# Minibinder substitutions against a RES domain-containing protein

The binder covered a broad surface of the RES domain-containing protein, made up of exposed strand edges, hydrophobic patches and charged loops. Two binder strands paired with the target's backbone, and the binder's second helix lay alongside. All structures and binding changes described here were computed predictions, not observations.

Target sequence: MGDPTRFAFFGSPKVPVLYGAETEKSAVAESILHDVPITGGRVNRDDYGDKLMGRVVVQRGLKLAAFMGGGFRTLGVEASNITLTDASRYEETVGWAEAAHQAGFDGCVWMSRQHNTDMAYVFFGDAGRVQEMDLVVDRTYGRAFAFPKDLDWLTDMCGSLRVDVLR

Starting binder sequence: MEYEEEYGDDDDKRNFRAYEFNSDRFFVIVPREPRLQSLARRNDGDSSFLVFFAAEILDRLEEEERR

Folding the sequences together gives this model.
Amino acid sequence: MGDPTRFAFFGSPKVPVLYGAETEKSAVAESILHDVPITGGRVNRDDYGDKLMGRVVVQRGLKLAAFMGGGFRTLGVEASNITLTDASRYEETVGWAEAAHQAGFDGCVWMSRQHNTDMAYVFFGDAGRVQEMDLVVDRTYGRAFAFPKDLDWLTDMCGSLRVDVLR
Amino acid sequence: MEYEEEYGDDDDKRNFRAYEFNSDRFFVIVPREPRLQSLARRNDGDSSFLVFFAAEILDRLEEEERR
Repeated sequence: MGDPTRFAFFGSPKVPVLYGAETEKSAVAESILHDVPITGGRVNRDDYGDKLMGRVVVQRGLKLAAFMGGGFRTLGVEASNITLTDASRYEETVGWAEAAHQAGFDGCVWMSRQHNTDMAYVFFGDAGRVQEMDLVVDRTYGRAFAFPKDLDWLTDMCGSLRVDVLR
Repeated sequence: MEYEEEYGDDDDKRNFRAYEFNSDRFFVIVPREPRLQSLARRNDGDSSFLVFFAAEILDRLEEEERR
């Protein structure tokens, strides 16, 4: 059985998920930098070399369950305590995602661990939820981190987060 | 005390707030070849979700390269 991710590996059959983010920085932080401590670190080519970044436009209203704001205060959970480098926390967040799915939500939204103002998303892709026709790739945008210009961009952006990009 | 909108009949300790995601956009990061990555790790099947997005993004980037 594979390792759980923050909001995946629940359901029978397993519910497919798509992670997304409000900004380019939060997209990188929530994926490529997933295992990098918030105080800094490094990523190697195996972490980013096969990754693409796209921009997706939503085609219909989606209802997401929010794990931010006052809801976390009521449970005594701070955004910093969901540092997302602690694997024991994934069992809790997977349980929250499953409950949101059972309640009929299309996905979940939370604050990115690198920036408390940037949102991160997970969308449920099973029947009756988010379908391919609900999302359209913005063909005016794209990055591939194997390309020198996009790797330069990644290096600069990660530097602002105290993360070295090893080439 | 913030927002008290409920969805479904589940109202125990997990009162969810609804966030309406309308007409907005977001960024995704996907593997270039999700099918090959899946095969390399295990036969867990393709997610047409990831394959579709990777193909669309890669097609756009290859077109840009030809310029």

## 1. Positions 27, 49 and 65

Binder phenylalanine 27 to leucine, phenylalanine 49 to leucine and glutamate 65 to serine looked neutral in silico. Leu27, on the third strand, kept its backbone bond to target Ala21 but lost Glu22 and Met53. In the second helix, Leu49 still touched target Leu18, while Ser65 let go of Phe147. The starting design remained the incumbent.

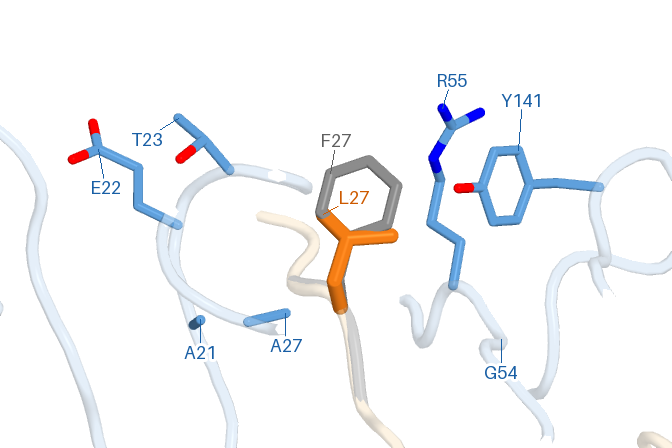
Phenylalanine 27 to leucine near target Ala21, Arg55 and Tyr141, with the old side chain gray, the new one orange and target residues blue. Throughout, dashed lines are the polar contacts of just the one model drawn; some don't hold up in repeat predictions, and the text doesn't count them.

## 2. Positions 21 and 52

For phenylalanine 21 to isoleucine with phenylalanine 52 to histidine, the prediction was better binding. Ile21, on the second strand, kept target Val58, Leu62 and Leu64, and binder Ser23 gained a backbone bond to Val58. Polar His52 may have suited target Glu132 better than phenylalanine had, though neither substitution was isolated. Both were carried forward.

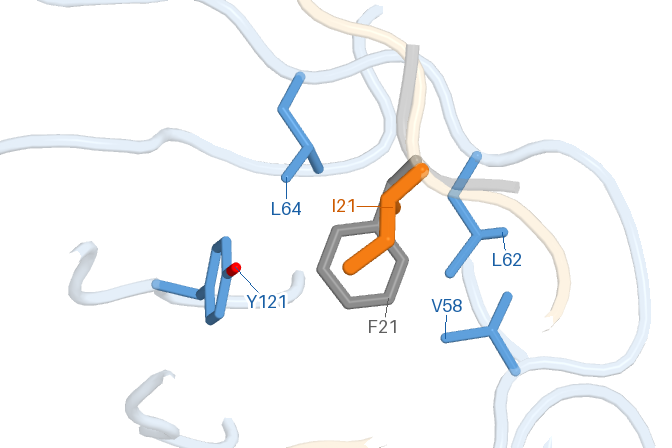
Phenylalanine 21 to isoleucine beside target Val58, Leu62, Leu64 and Tyr121.

## 3. Positions 18 and 43

The variant with alanine 18 to valine and asparagine 43 to isoleucine was predicted to bind worse. Val18, on the second strand, added target Lys63 to its Phe105 contact. Position 43, in the first helix, had no steady partner before or after. These contacts did not explain the decline.

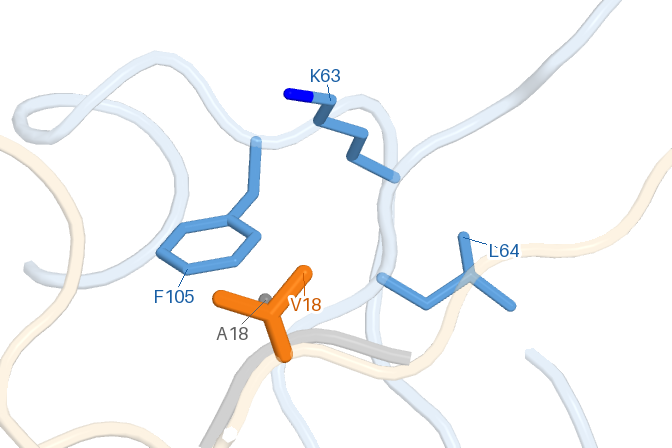
Alanine 18 to valine beside target Lys63, Leu64 and Phe105.

## 4. Positions 24 and 49

Aspartate 24 to leucine with phenylalanine 49 to tyrosine performed on a par with the incumbent in the model. Leu24 added packing against target Val58, Tyr121 and Phe123, while binder Ile21 lost some. Tyr49 left target Pro16 and Leu18 and hydrogen-bonded to the Val130 backbone. Gains and losses may have cancelled, and neither substitution was kept.

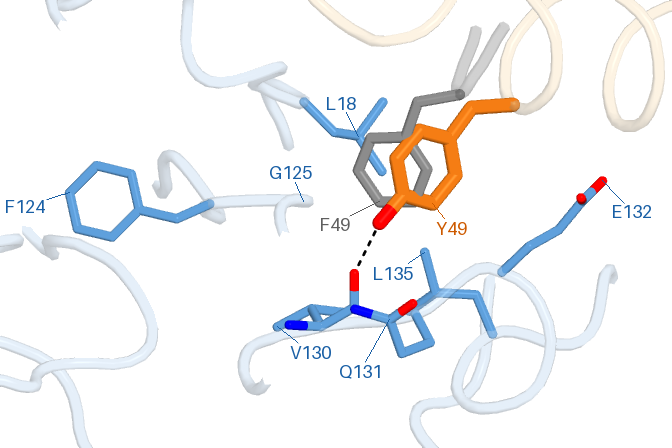
Phenylalanine 49 to tyrosine near target Leu18, Val130, Gln131 and Glu132.

## 5. Positions 21 and 60

Once isoleucine 21 to tryptophan and arginine 60 to glutamate were introduced, the predicted interaction weakened. Trp21 reached target Tyr121 and Phe123, and Glu60 formed a salt bridge with target Arg139. However, binder Ser23 lost its backbone bond to target Val58, suggesting that the bulky ring disturbed the strand pairing.

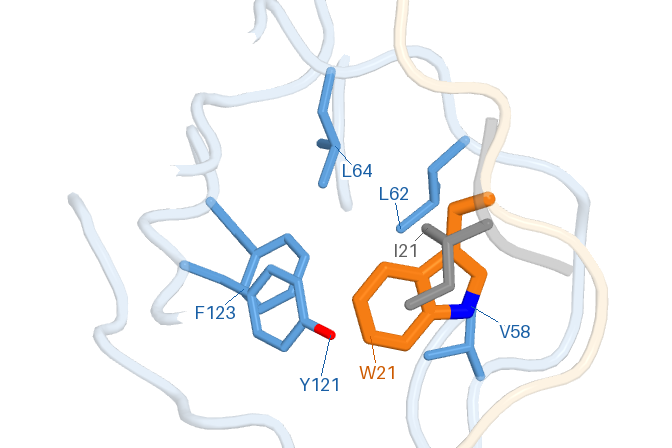
Isoleucine 21 to tryptophan among target Val58, Leu64, Tyr121 and Phe123.

## 6. Positions 14, 37 and 49

In silico, arginine 14 to isoleucine, glutamine 37 to lysine and phenylalanine 49 to isoleucine looked like a downgrade. Loop position 14 traded target Trp96 for Leu75, and position 37 lost its faint contact with Asp50 and Lys51. Ile49 held only Leu18 of the target patch that phenylalanine had covered, which may have contributed.

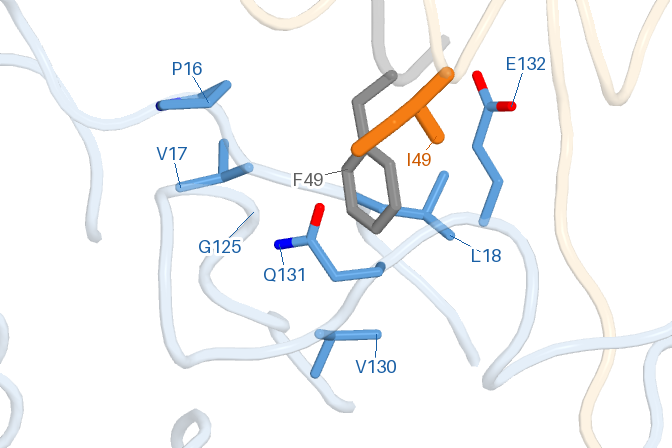
Phenylalanine 49 to isoleucine near target Pro16, Leu18, Gly125 and Val130.

## 7. Positions 21, 22 and 61

Isoleucine 21 to glutamine, asparagine 22 to tyrosine and leucine 61 to tryptophan likely worsened binding, according to the model. Polar Gln21 lost its hydrophobic partners and its backbone bond to target Leu62, a plausible cost. Tyr22 moved its hydrogen bond from target Gly61 to Arg60, and Trp61 shifted from Gly142 and Arg143 toward Leu52 and Phe147.

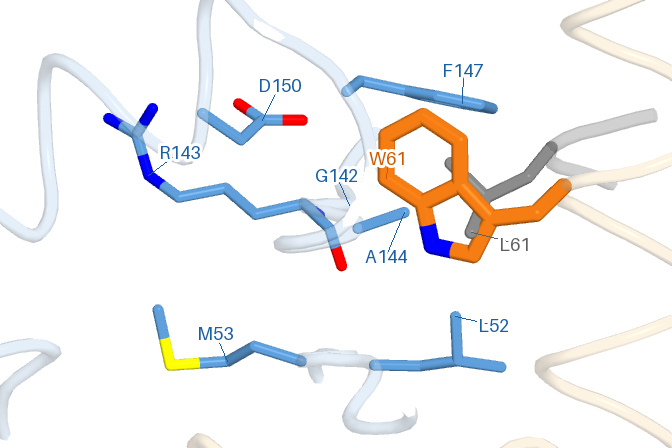
Leucine 61 to tryptophan near target Leu52, Ala144 and Phe147.

## 8. Positions 30 and 56

With valine 30 to tyrosine and glutamate 56 to valine, the variant was expected to bind less well. Tyr30 kept its backbone bond to target Leu52 but no longer packed there, and nearby binder Val28 lost its packing too, perhaps because the ring fitted poorly. Binder Val56 touched target Val137 and Arg139 but offered no complementary charge.

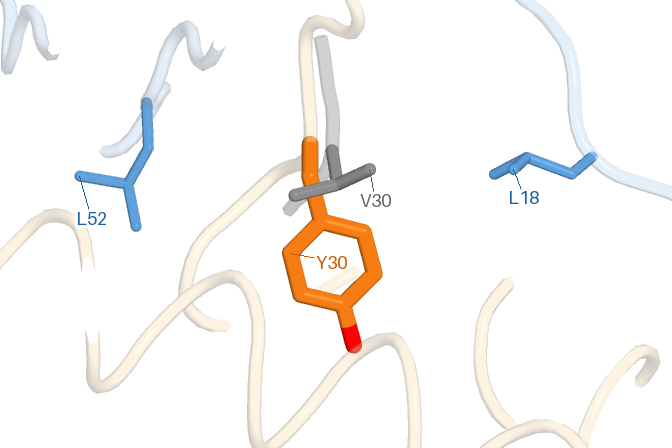
Valine 30 to tyrosine beside target Leu18 and Leu52.

## 9. Positions 18, 21 and 41

Alanine 18 to lysine, isoleucine 21 to valine and arginine 41 to leucine fell below the incumbent in predicted binding. Lys18 lay against target Lys63, possibly an unfavorable meeting of like charges. The shorter Val21 stopped packing against target Leu62. Position 41 made no lasting target contact in either form.

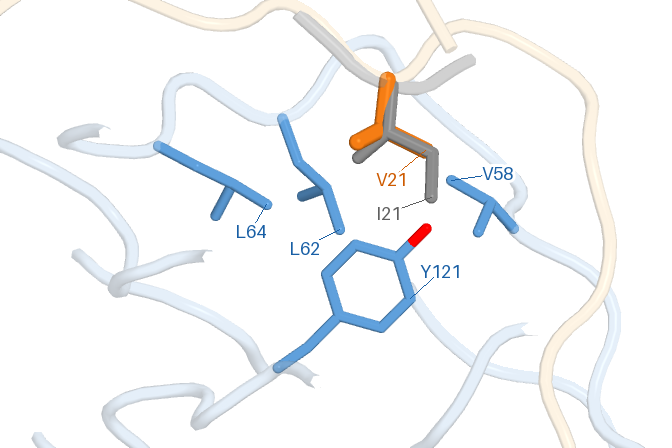
Isoleucine 21 to valine beside target Val58, Leu62 and Leu64.

## 10. Positions 26, 43 and 61

Once phenylalanine 26 to leucine, asparagine 43 to glutamate and leucine 61 to valine were introduced, the modelled interaction strengthened. Leu26, on the third strand, covered less than the ring had but retained target Val56, Tyr121 and Phe123. Glu43 reached the oppositely charged target Lys14, and Val61 added Phe147. The credit could not be divided, and all three entered the incumbent.

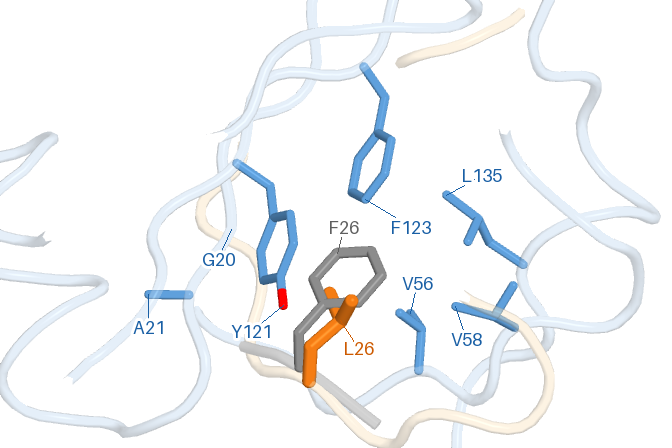
Phenylalanine 26 to leucine beside target Val56, Tyr121 and Phe123.

## 11. Positions 12 and 16

Aspartate 12 to asparagine with phenylalanine 16 to tryptophan looked like a wash in silico. Asn12, previously out of contact, only grazed the target helix around Ala99. Trp16, on the second strand, stayed in the same hydrophobic site, exchanging target Trp96 for Phe67 and Leu75. The incumbent stood.

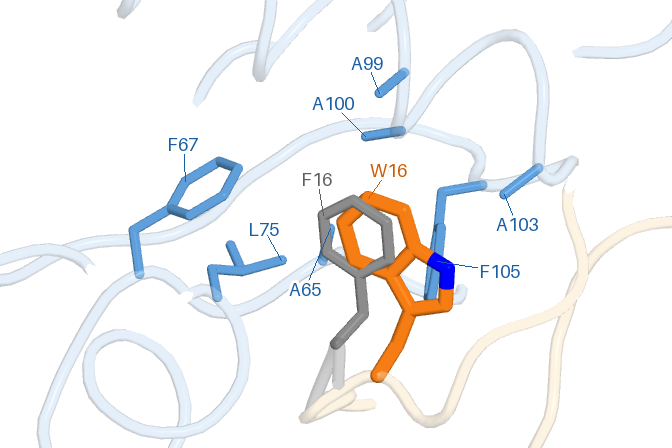
Phenylalanine 16 to tryptophan among target Phe67, Leu75, Ala99 and Phe105.

## 12. Positions 20, 53 and 61

For glutamate 20 to aspartate, phenylalanine 53 to valine and valine 61 to leucine, the prediction was far worse binding. Asp20 lost target Gly61, while Leu61 kept valine's partners. Val53 only brushed target Leu18 and Val137, where the ring had packed against both and Leu135. Uncovering that hydrophobic patch was a plausible, though not isolated, cause.

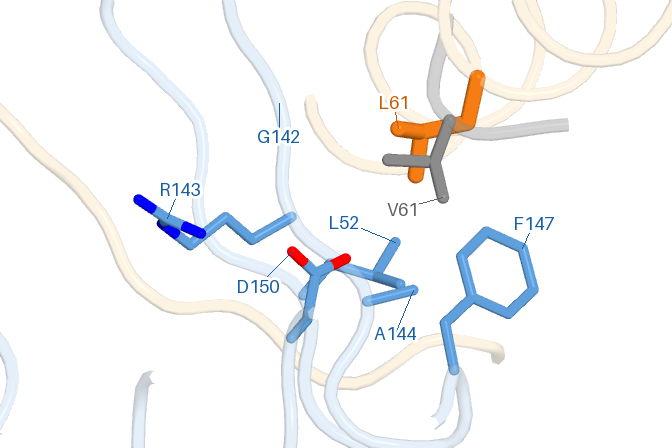
Valine 61 to leucine beside target Gly142, Arg143, Ala144 and Phe147.

## 13. Positions 49 and 56

The variant with phenylalanine 49 to proline and glutamate 56 to glutamine was predicted to bind far more weakly. Pro49 lost target Pro16, Leu18, Gly125 and Val130, and proline can also distort a helix. Neutral Gln56 gave up the salt bridge to target Arg139. Either could have contributed.

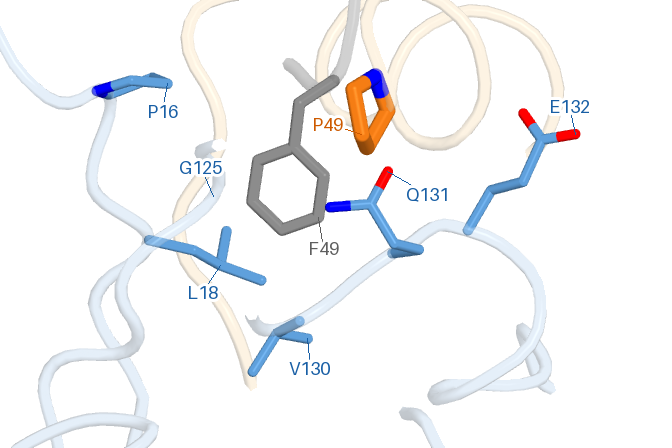
Phenylalanine 49 to proline near target Leu18, Val130, Gln131 and Glu132.

## 14. Positions 19 and 32

Tyrosine 19 to arginine with arginine 32 to asparagine outperformed the incumbent in the model. Arg19 kept its backbone bond to target Leu64 and its Val109 contact but lost Met119. Loop residue Asn32 added packing against target Asp50, which binder Arg35 now reached too. That closer fit may have helped, and both substitutions were retained.

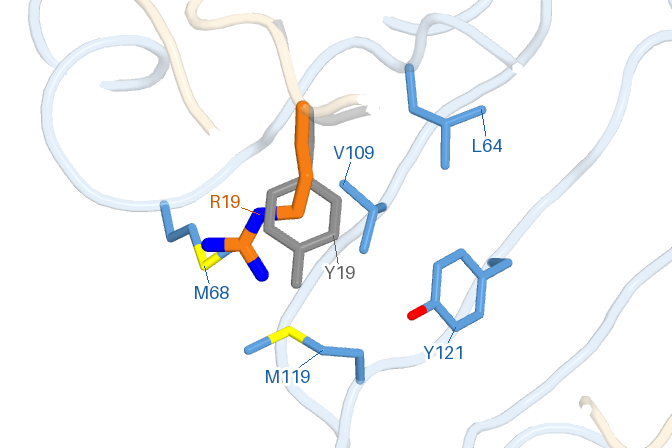
Tyrosine 19 to arginine near target Leu64, Val109 and Met119.

## 15. Positions 16 and 48

Once phenylalanine 16 to tryptophan and serine 48 to arginine were introduced, predicted binding weakened. Trp16 traded target Trp96 for Leu75, and Arg48, like serine, scarcely reached target Glu132. Farther away, binder Asn32 and Arg35 stopped packing against target Asp50 while binder Glu33 approached it, a possible source of repulsion.

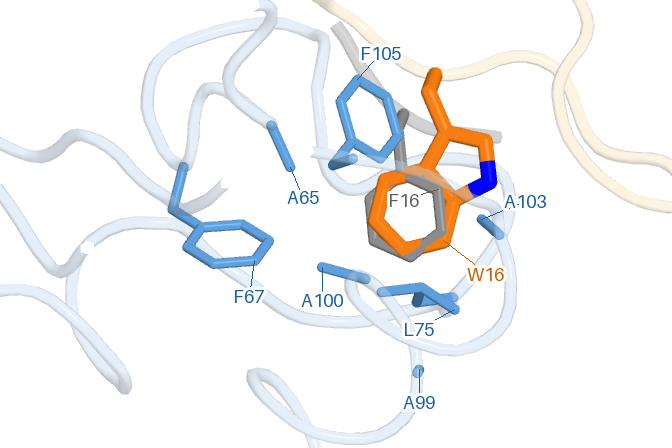
Phenylalanine 16 to tryptophan near target Ala65, Phe67, Leu75 and Phe105.

## 16. Positions 16 and 23

Checked in silico, phenylalanine 16 to tryptophan with serine 23 to glycine looked like a step down. Trp16 lost target Trp96 without gaining a partner. Gly23 kept the backbone bond to target Val58, but its flexibility may have loosened the turn between the strands. Tryptophan had been tolerated in variant 11, so it could not be blamed alone.

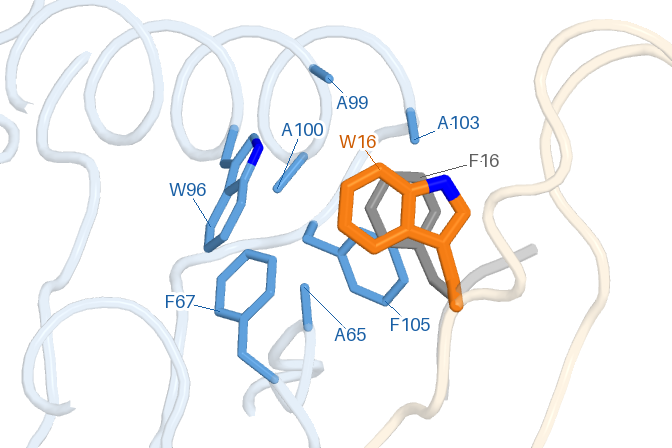
Phenylalanine 16 to tryptophan near target Phe67, Trp96, Ala100 and Phe105.

## The resulting design

The best design was variant 14, which also carried the substitutions from variants 2 and 10. It was predicted to bind far better than the start, with a confidently modelled interface.

Final binder sequence: MEYEEEYGDDDDKRNFRAREINSDRLFVIVPNEPRLQSLARREDGDSSFLVHFAAEILDRVEEEERR

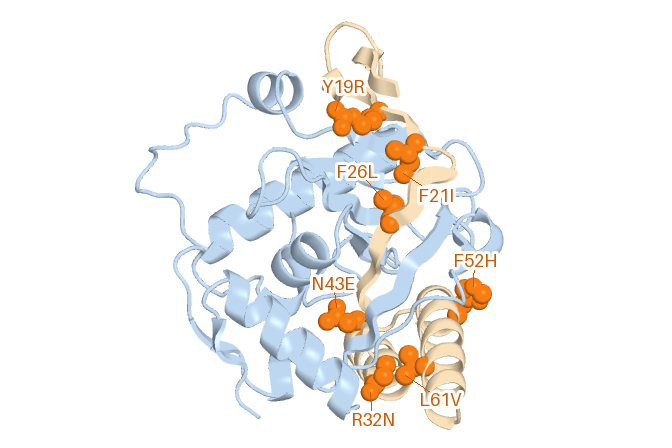
The final complex, with the target pale blue, the binder pale orange and side chains differing from the start as orange spheres.

## What the predictions favored

The favored designs paired binder strands with the target backbone from Asp50 to Val58 and from Leu62 to Ala66. Hydrophobic side chains supported that pairing: binder Phe16 near target Phe105, mid-sized Ile21 and Leu26 near Tyr121 and Phe123, Phe27 near Tyr141, and compact Val28, Ile29 and Val30 along the edge.

In the second helix, the predictions favored binder Phe49 and Phe53 over target Leu18, Val61 against Phe147, His52 beside Glu132, and acidic residues at 56, 59 and 63 around Arg139. Binder Asn32 and Arg35 lay against target Asp50.

Because substitutions always came in groups, the warnings remained inferences. Predicted binding fell in variants that enlarged binder position 18 or 30, put tryptophan, glutamine or valine at 21, placed isoleucine or proline at 49, shrank 53, or removed the charge at 56. Extra contacts alone did not ensure a predicted gain.